User: The target is a sialic acid O-acetyltransferase from the FCB group.

Target sequence: MKQLIIIGARGWGREVYASFKETEDVKSGKITIKGFLDSKADAFENLRGKYPPILCSPEDYEIQSDDIFFVAMGDPKWRKHYAEMFELKGAHFYTYISPDAFVNQTALIGEGSYVARWCAVSDNVKLGKHTLVHPYTCIGHDAEVHDYGTLLTGVFMGGGAIVGEESQMSPKSMIIPHKKIGRNVMVGAGSVVIRNVKDDTSVHGNPAKKIEM

Starting minibinder: DDDDDDDDEELMILYELMQKAMDKLEDYIEENPSQYSPEQIGSKYSKLDEAMEDFDIEALIEFIESI

This is the structural model for those sequences.
């Protein structure tokens, strides 16, 4: 019997809860959602929903033997920060794949990753650990999303394309086949990446061009 | 400087049609969310992926008109 703890009690954390409570693991009682971790103890104040309790801040939580975690941070930097903190303490992470997503049986999906509804994860795709794939996103055959990679709503990755570690593709952006986005890249909403993008770069537009942040 | 790549009008048309096709597929799914199996959704995305890889503007137009 596993006790699931969601790290992050903000908007994305509440969406994660909504997805997880409808899983067969939770409905059958194999997993119980124990609660959230967040420094903001009143994060649920004035909300209409009912949520499991905010137990404490992530920094103060003492891991128990039946605990399993999910890092519900949209920002890849914060997601990596808390994932690494809990990994050092020996934590294990829940991996979520929506029943409404198409995921080819040859795909590899790393621990702690989230694949939302109405996505396609094609043949021979590799998703690293703690990746986040929002609804309506298509990941073409042989494509890769490295650790902490983040694909927001309606993203398209052409076949063989690569999204590097901690990089984010904003809503409705796309990358054409066989091109690579390096580490720690930000692709602006609606952008079309037609060239390789170097590490630590922000790009925007159609075609996407480097912008100063 | 990448002006030569930026000025390829045929490629810009391809990418704009791809964006439109993705938007239209999203609307199609949203109107009838319980109607589609994951395999049907995957099949539709596969057609778009192939059209992009083959630079097939006609296939994108046909896709957009079919849904």
């Amino acid at each position: 019997m596993k006790q699931l703890i969601i790290i992050g009690a903000r908007g994305w954390g509440r969406e994660v809860y909504a997805s997880f409570k409808e899983t067969e693991d939770v409905k059958s009682g194999k997993i119980t959602i124990k609660g959230f971790l967040d420094s903001k103890a009143d994060a649920f104040e004035n909300l209409r929903g009912k949520y499991p309790p905010i137990l404490c801040s992530p920094e103060d939580y003492e891991i128990q033997s039946d605990d399993i975690f999910f890092v519900a941070m949209g920002d890849p930097k914060w997601r990596k920060h808390y994932a690494e903190m809990f990994e050092l303490k020996g934590a294990h992470f829940y991996t979520y794949i929506s029943p409404d997503a198409f995921v080819n049986q040859t795909a590899l999906i790393g621990e702690g990753s989230y694949v939302a509804r109405w996505c396609a994860v094609s043949d021979n795709v590799k998703l690293g650990k703690h990746t986040l794939v929002h609804p309506y996103t298509c990941i073409g055959h042989d494509a890769e999303v490295h650790d902490y990679g983040t694909l927001l709503t309606g993203v398209f990755m052409g076949g063989g394309a690569i999204v590097g570690e901690e990089s984010q593709m904003s809503p409705k952006s796309m990358i054409i086949p066989h091109k690579k986005i390096g580490r720690n890249v930000m692709v602006g909403a609606g952008s079309v990446v037609i060239r390789n993008v170097k590490d630590d770069t922000s790009v925007h537009g159609n075609p996407a061009k480097k912008i100063e942040m | 400087d990448d002006d030569d790549d930026d000025d390829d009008e045929e490629l810009m048309i391809l990418y704009e049609l791809m964006q439109k096709a993705m938007d239209k597929l999203e609307d199609y799914i949203e109107e009838n969310p319980s109607q589609y199996s994951p395999e049907q959704i995957g099949s539709k995305y596969s057609k778009l992926d192939e059209a992009m890889e083959d630079f097939d503007i006609e296939a994108l137009i046909e896709f957009i008109e079919s849904i």

Expert: Every structure and outcome here comes from computation, not from an assay.

User: What's the binding verdict on the binder swap Met52Tyr?

Expert: Unfavorable: much weaker predicted binding. Met52, on the binder's second helix, rests against the target's Phe156 and Pro177. With tyrosine, no reliable pose emerges. A rigid ring may not fit where a flexible chain did, so the starting design remains the incumbent.

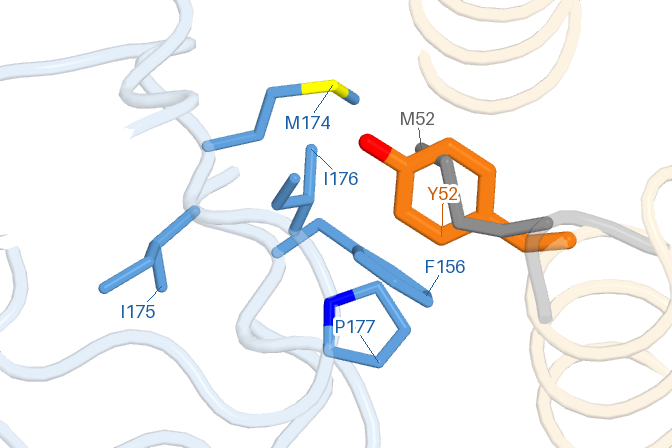
Met52Tyr near the target's Phe156 and Pro177, with the old side chain gray, the new one orange and target residues blue. These views use one predicted model apiece and draw its polar contacts as dashes; only those that persist from model to model count as bonds in the text.

User: Suppose someone swapped in Asp7Leu. Would that be an upgrade?

Expert: Yes, a predicted upgrade, and the new incumbent. Neither residue at this loop position keeps steady contact with the target. Elsewhere, the binder's Glu53 gains packing against the target's His178, while the binder's Pro38 leaves the target's Ala101. These shifts don't clearly explain the gain.

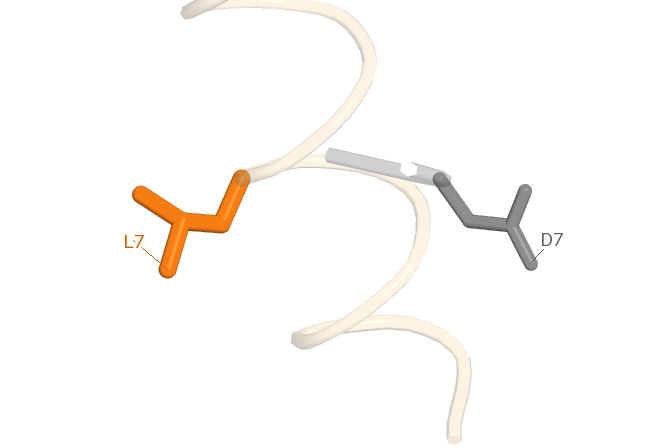
Asp7Leu, with the old binder laid onto the new pose and no target residue close enough to draw.

User: Does Glu53Asp hurt binding?

Expert: No, it is predicted to help, and it is carried forward. On the second helix, Glu53 touches and hydrogen-bonds to the target's His178. Aspartate does both with the target's His141 instead. The shorter chain probably holds its carboxylate at a better distance for that histidine.

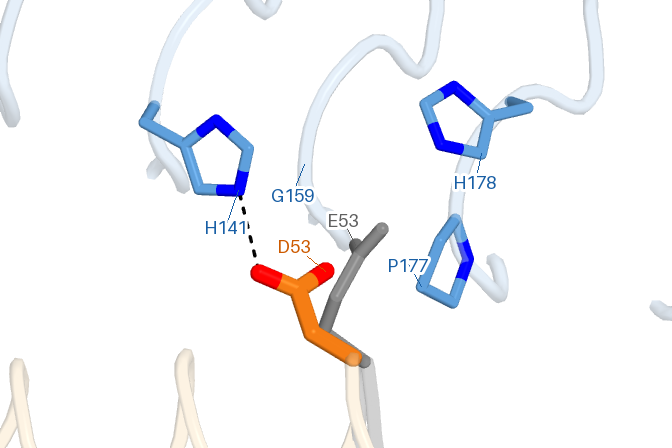
Glu53Asp beside the target's His141 and His178.

User: Are Met18Phe, Ile41Asp and Met52Gln together likely to hurt the interaction?

Expert: Yes, they likely hurt it badly, so the incumbent stays. The binder's Met18 normally lies against the target's Phe156 and Met174, Ile41 against its Trp118, and Met52 against its Phe156 and Pro177. The variant has no dependable pose. Added bulk, charge and polarity could each spoil these nonpolar contacts, and the blame can't be divided.

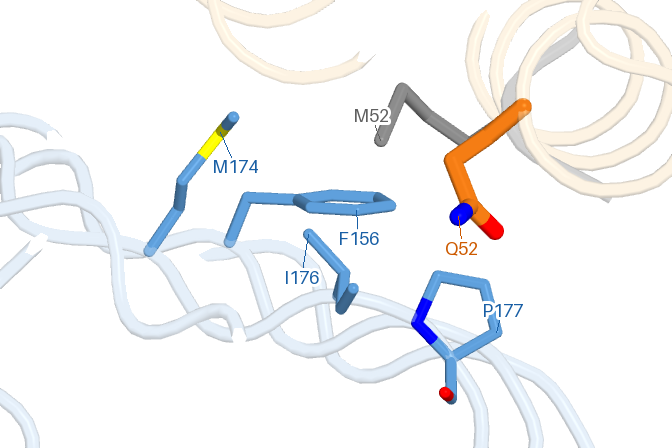
Met52Gln near the target's Phe156 and Pro177, with the variant laid onto the earlier design's pose.

User: What's the verdict on Glu26Asp, Ile41Val and Asp53Thr together?

Expert: Unfavorable: far weaker predicted binding, and none is kept. In the incumbent, Glu26 touches the target's Tyr136 and forms a salt bridge with its Lys172, while Ile41 meets its Trp118 and Asp53 bonds to its His141. The variant can't be placed with confidence. Two shortened side chains and a lost carboxylate may together weaken too many footholds.

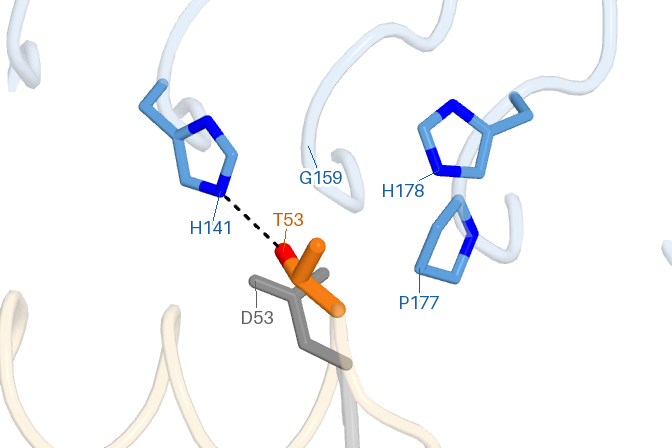
Asp53Thr near the target's His141 and His178.

User: Would Asp49Glu be an upgrade?

Expert: No, a large predicted downgrade, so aspartate stays. Asp49, on the second helix, sits against the target's Gly140 and hydrogen-bonds to the backbone of its His141. Glutamate keeps both and adds a bond to the target's Ser122, while the binder's Tyr15 loses the target's Met174. The contacts don't account for such a drop.

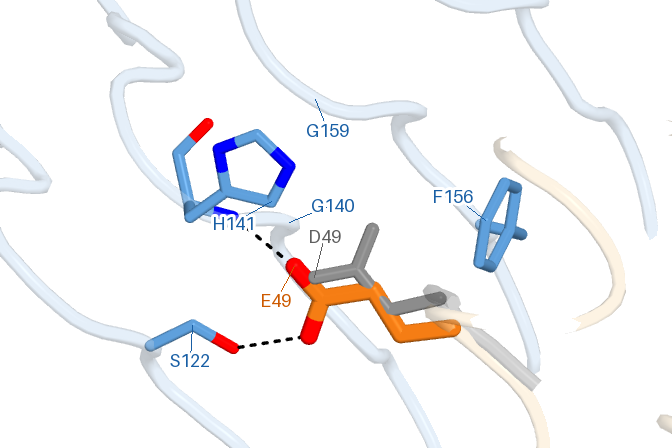
Asp49Glu among the target's Ser122, Gly140 and His141.

User: Does Met22Asn hurt binding?

Expert: Yes, predicted binding falls sharply, and the incumbent stands. Met22, on the first helix, leans on the target's Phe156. Asparagine still touches that ring and adds a hydrogen bond to the target's Gly154 backbone. However, the binder's Met18 loses Phe156, and its Glu30 loses a bond to the target's Tyr136. With these neighbors, the new bond may not repay the disturbance.

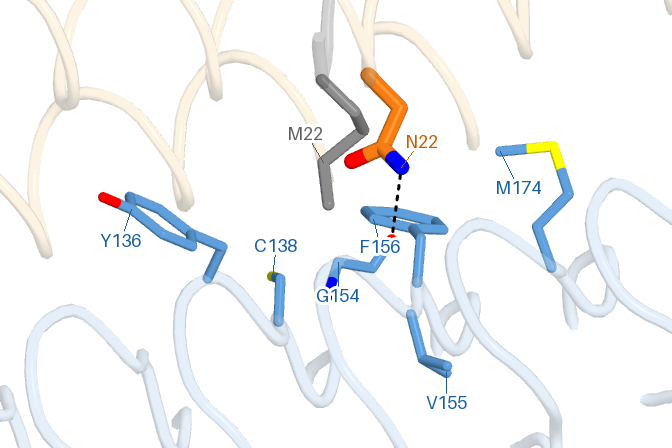
Met22Asn beside the target's Gly154 and Phe156.

User: Is Met22Arg likely to hurt the interaction?

Expert: Yes, it likely hurts a great deal, and it is dropped. Arginine gives up methionine's packing on the target's Phe156 and hydrogen-bonds to the backbone of the target's Gly154 and Lys172. That brings its positive charge close to the lysine's, so repulsion plausibly adds to the cost of lost packing.

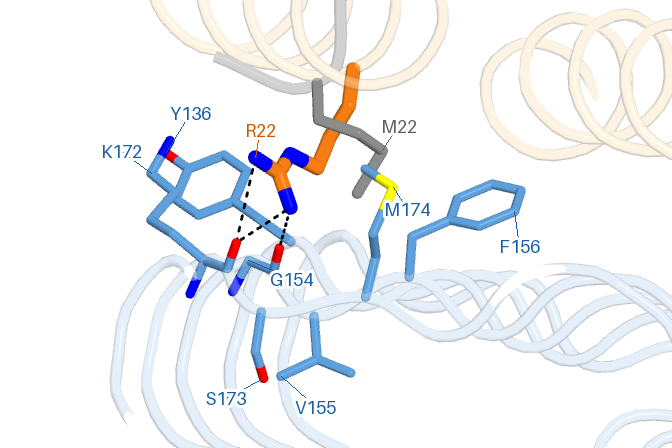
Met22Arg near the target's Gly154, Phe156 and Lys172.

User: What's the verdict on Met22Glu, Glu26Met and Met52Leu together?

Expert: Unfavorable: much weaker predicted binding, so the incumbent holds. Both methionines that lie on the target's Phe156 are replaced, as is the glutamate paired with its Lys172, and no trustworthy pose results. A charge beside the nonpolar ring could be costly, but no swap is isolated.

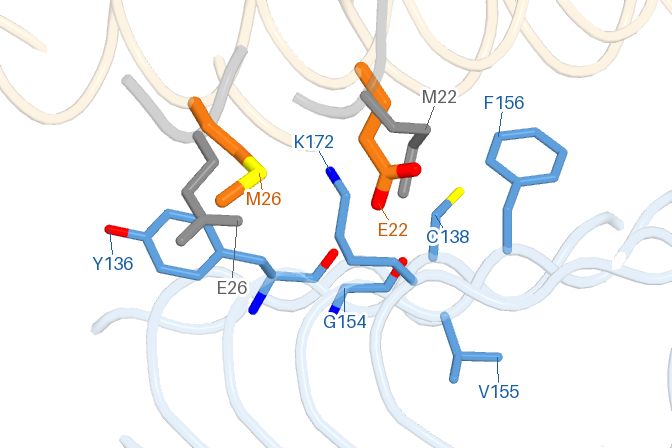
Met22Glu and Glu26Met near the target's Tyr136, Phe156 and Lys172.

User: Suppose someone combined Tyr15Leu, Ile29Leu and Glu39Asp. Would that be an upgrade?

Expert: No, a steep predicted downgrade, and all are discarded. Tyr15, on the first helix, spans the target's Met174, Ile176, Val192 and Ile194, whereas leucine reaches only Val192. Leu29 keeps isoleucine's contacts with the target's Trp118 and Tyr136, and either acid at 39 only grazes its Phe102. Losing the broad ring is a plausible cause, though an unproven one.

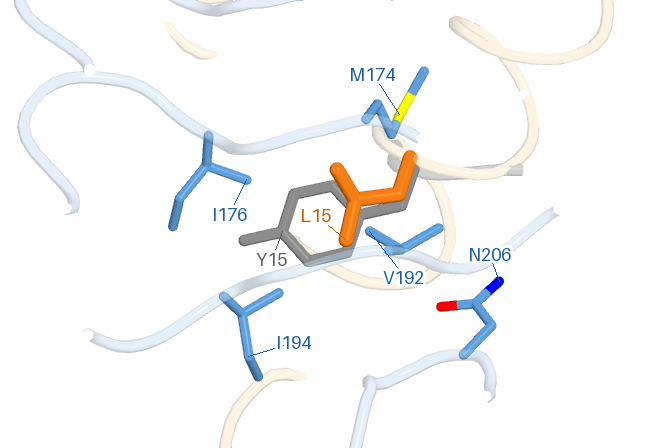
Tyr15Leu beside the target's Ile176, Val192 and Ile194.

User: Does Asp49Ser hurt binding?

Expert: Yes, severely in the prediction, so Asp49 stays. Serine loses the hydrogen bond to the target's His141 backbone and merely brushes its Cys138, Gly140 and Phe156. The binder's Tyr15 and Met18 also lose packing. Serine seems too short to stand in for a carboxylate, which readily accepts a backbone hydrogen bond.

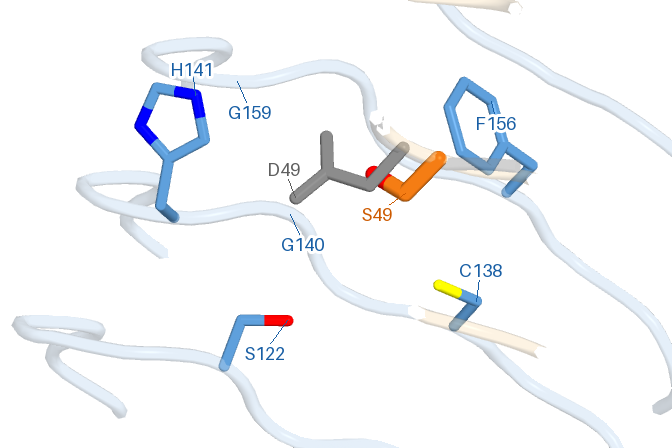
Asp49Ser near the target's Gly140, His141 and Phe156.

User: Is Glu39Gly likely to hurt the interaction?

Expert: Yes, it likely hurts, and the incumbent is unchanged. Both residues hardly reach the target's Phe102, so contacts don't explain the loss. Glycine favors helices poorly and might loosen the binder's second helix.

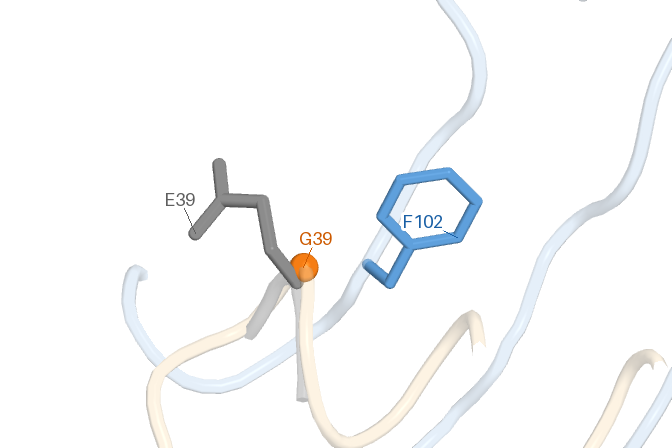
Glu39Gly near the target's Phe102.

User: What's the verdict on Glu26Phe?

Expert: Indifferent: no real predicted change, so it isn't adopted. This first-helix position loses its salt bridge to the target's Lys172, but the ring lies against that lysine and the target's Tyr136 and Gly154. Nonpolar packing can apparently make up for the charge pair.

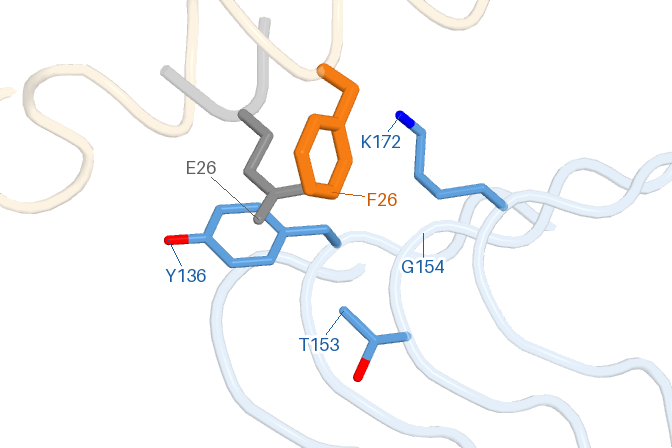
Glu26Phe among the target's Tyr136, Gly154 and Lys172.

User: Would Gln19Tyr, Met22Asn and Glu26Val together be an upgrade?

Expert: Yes, a predicted upgrade, and they form the new incumbent. Tyr19 trades glutamine's bond to the target's Gly190 backbone for packing there, and still touches its Val192. Asn22 bonds to the target's Gly154 backbone and keeps its Phe156. Val26 nestles against the target's Tyr136, Gly154 and Lys172, and the binder's Asp27 picks up a salt bridge to that lysine.

The binder's Leu48 and Met52 gain packing, though its Tyr15 loses much of its own. Met22Asn does badly alone, so its effect evidently depends on its neighbors, and the credit belongs to the set.

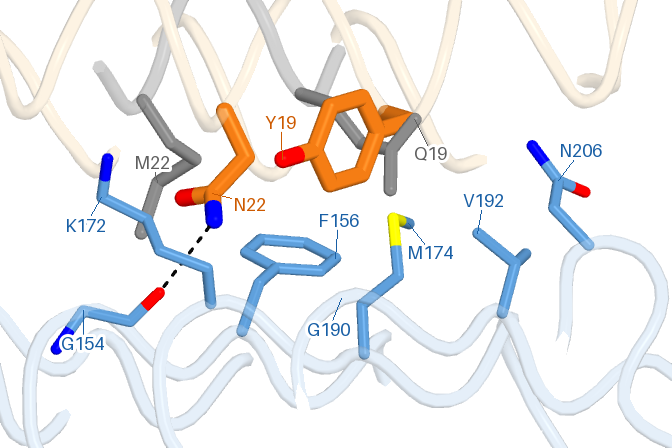
Gln19Tyr and Met22Asn near the target's Gly154, Phe156, Gly190 and Val192.

User: Does Asp49Glu hurt binding in this incumbent?

Expert: No, predicted binding is essentially unchanged, and aspartate is retained. Glutamate again preserves the contacts with the target's Gly140 and His141 backbone and bonds to its Ser122, now also touching its Cys138 and Phe156. The same swap is very costly in the earlier design, so the altered first helix may let the interface accommodate a longer chain.

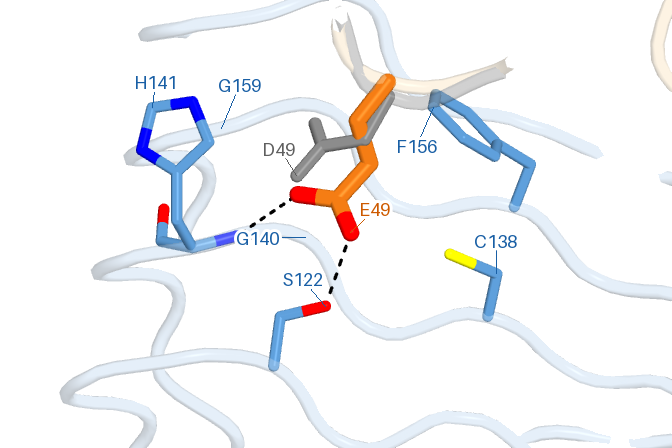
Asp49Glu near the target's Ser122, Cys138, His141 and Phe156.

User: Is Tyr15Phe likely to hurt the interaction?

Expert: No, the interaction probably stays the same, and so does the incumbent. Either ring rests on the target's Ile194, suggesting that the hydroxyl contributes little.

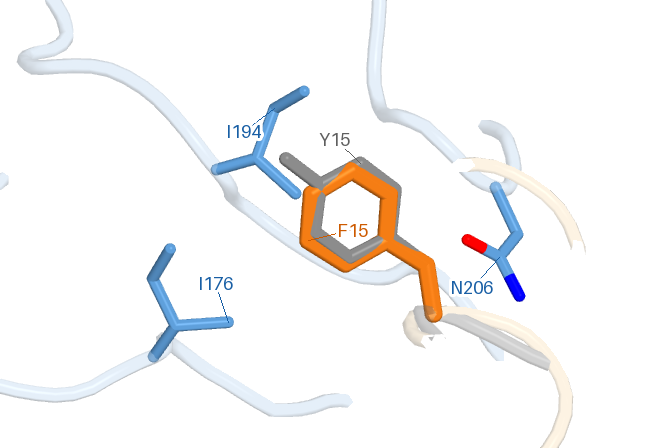
Tyr15Phe beside the target's Ile194.

User: What's the verdict on Tyr19Gln, Ile29Val and Tyr45Phe together?

Expert: Unfavorable: far weaker predicted binding, so none is kept. Gln19 replaces ring packing at the target's Gly190 with hydrogen bonds to that backbone and to the target's Asn206. Val29 keeps the target's Tyr136 and adds its Trp118. Phe45 still lies on the target's Ala120 and Cys138 and spreads further, but without a hydroxyl it can't bond to the Tyr136 backbone. The binder's Asp27 also loses its salt bridge. These losses may outweigh the added contacts, but no single swap can be blamed.

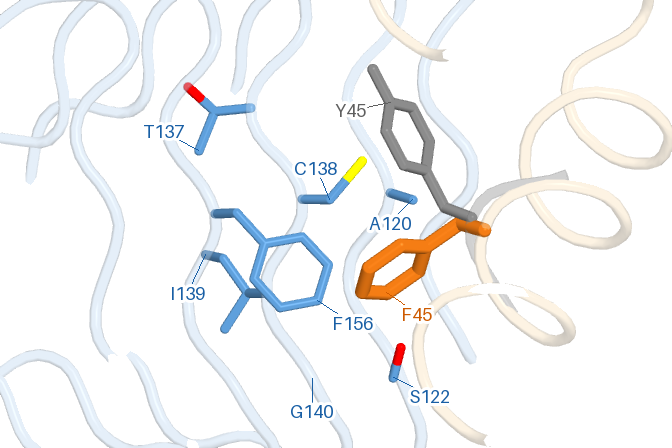
Tyr45Phe near the target's Ala120, Cys138 and Phe156.

User: Which design comes out best?

Expert: The one carrying Asp7Leu, Gln19Tyr, Met22Asn, Glu26Val and Glu53Asp. It is predicted to bind far better than the start, with a confidently modelled interface.

Final sequence: DDDDDDLDEELMILYELMYKANDKLVDYIEENPSQYSPEQIGSKYSKLDEAMDDFDIEALIEFIESI

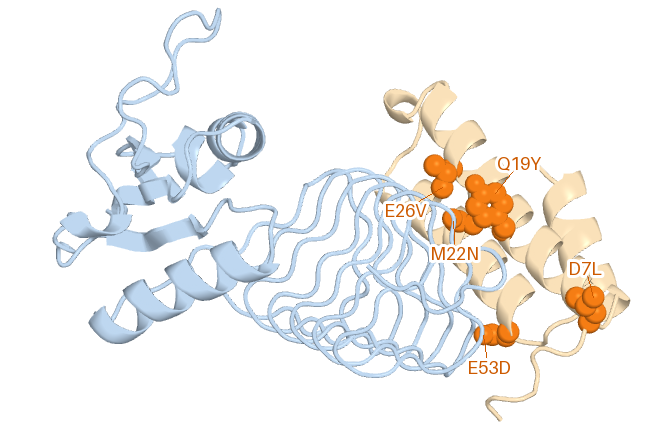
The final complex, with the target pale blue, the binder pale orange and side chains that differ from the start as orange spheres.

User: What does this target want from a binder?

Expert: The predictions favor nonpolar packing on the target's loops, supported by well-placed polar groups. In the best design, the binder's Met18, Leu48 and Met52 cover the target's Phe156 and Met174, while Pro33 and Ile41 meet its Trp118. Aromatic rings suit binder positions 15 and 19, facing the target's Ile194 and Val192. Tyr45 offers both packing and a backbone hydrogen bond, though its role is never isolated.

Aspartates are favored at binder positions 49 and 53, by the target's His141, and the binder's Asp23 and Asp27 pair with the target's Lys172. That leaves room for a nonpolar residue at 26. Asparagine at 22 is favored only alongside Tyr19 and Val26, and otherwise methionine does better.

The predictions argue against a bulky ring at 52, a positive charge at 22, serine at 49 and glycine at 39. Glutamate at 49 is at best neutral, a reminder that extra contacts need not mean stronger predicted binding.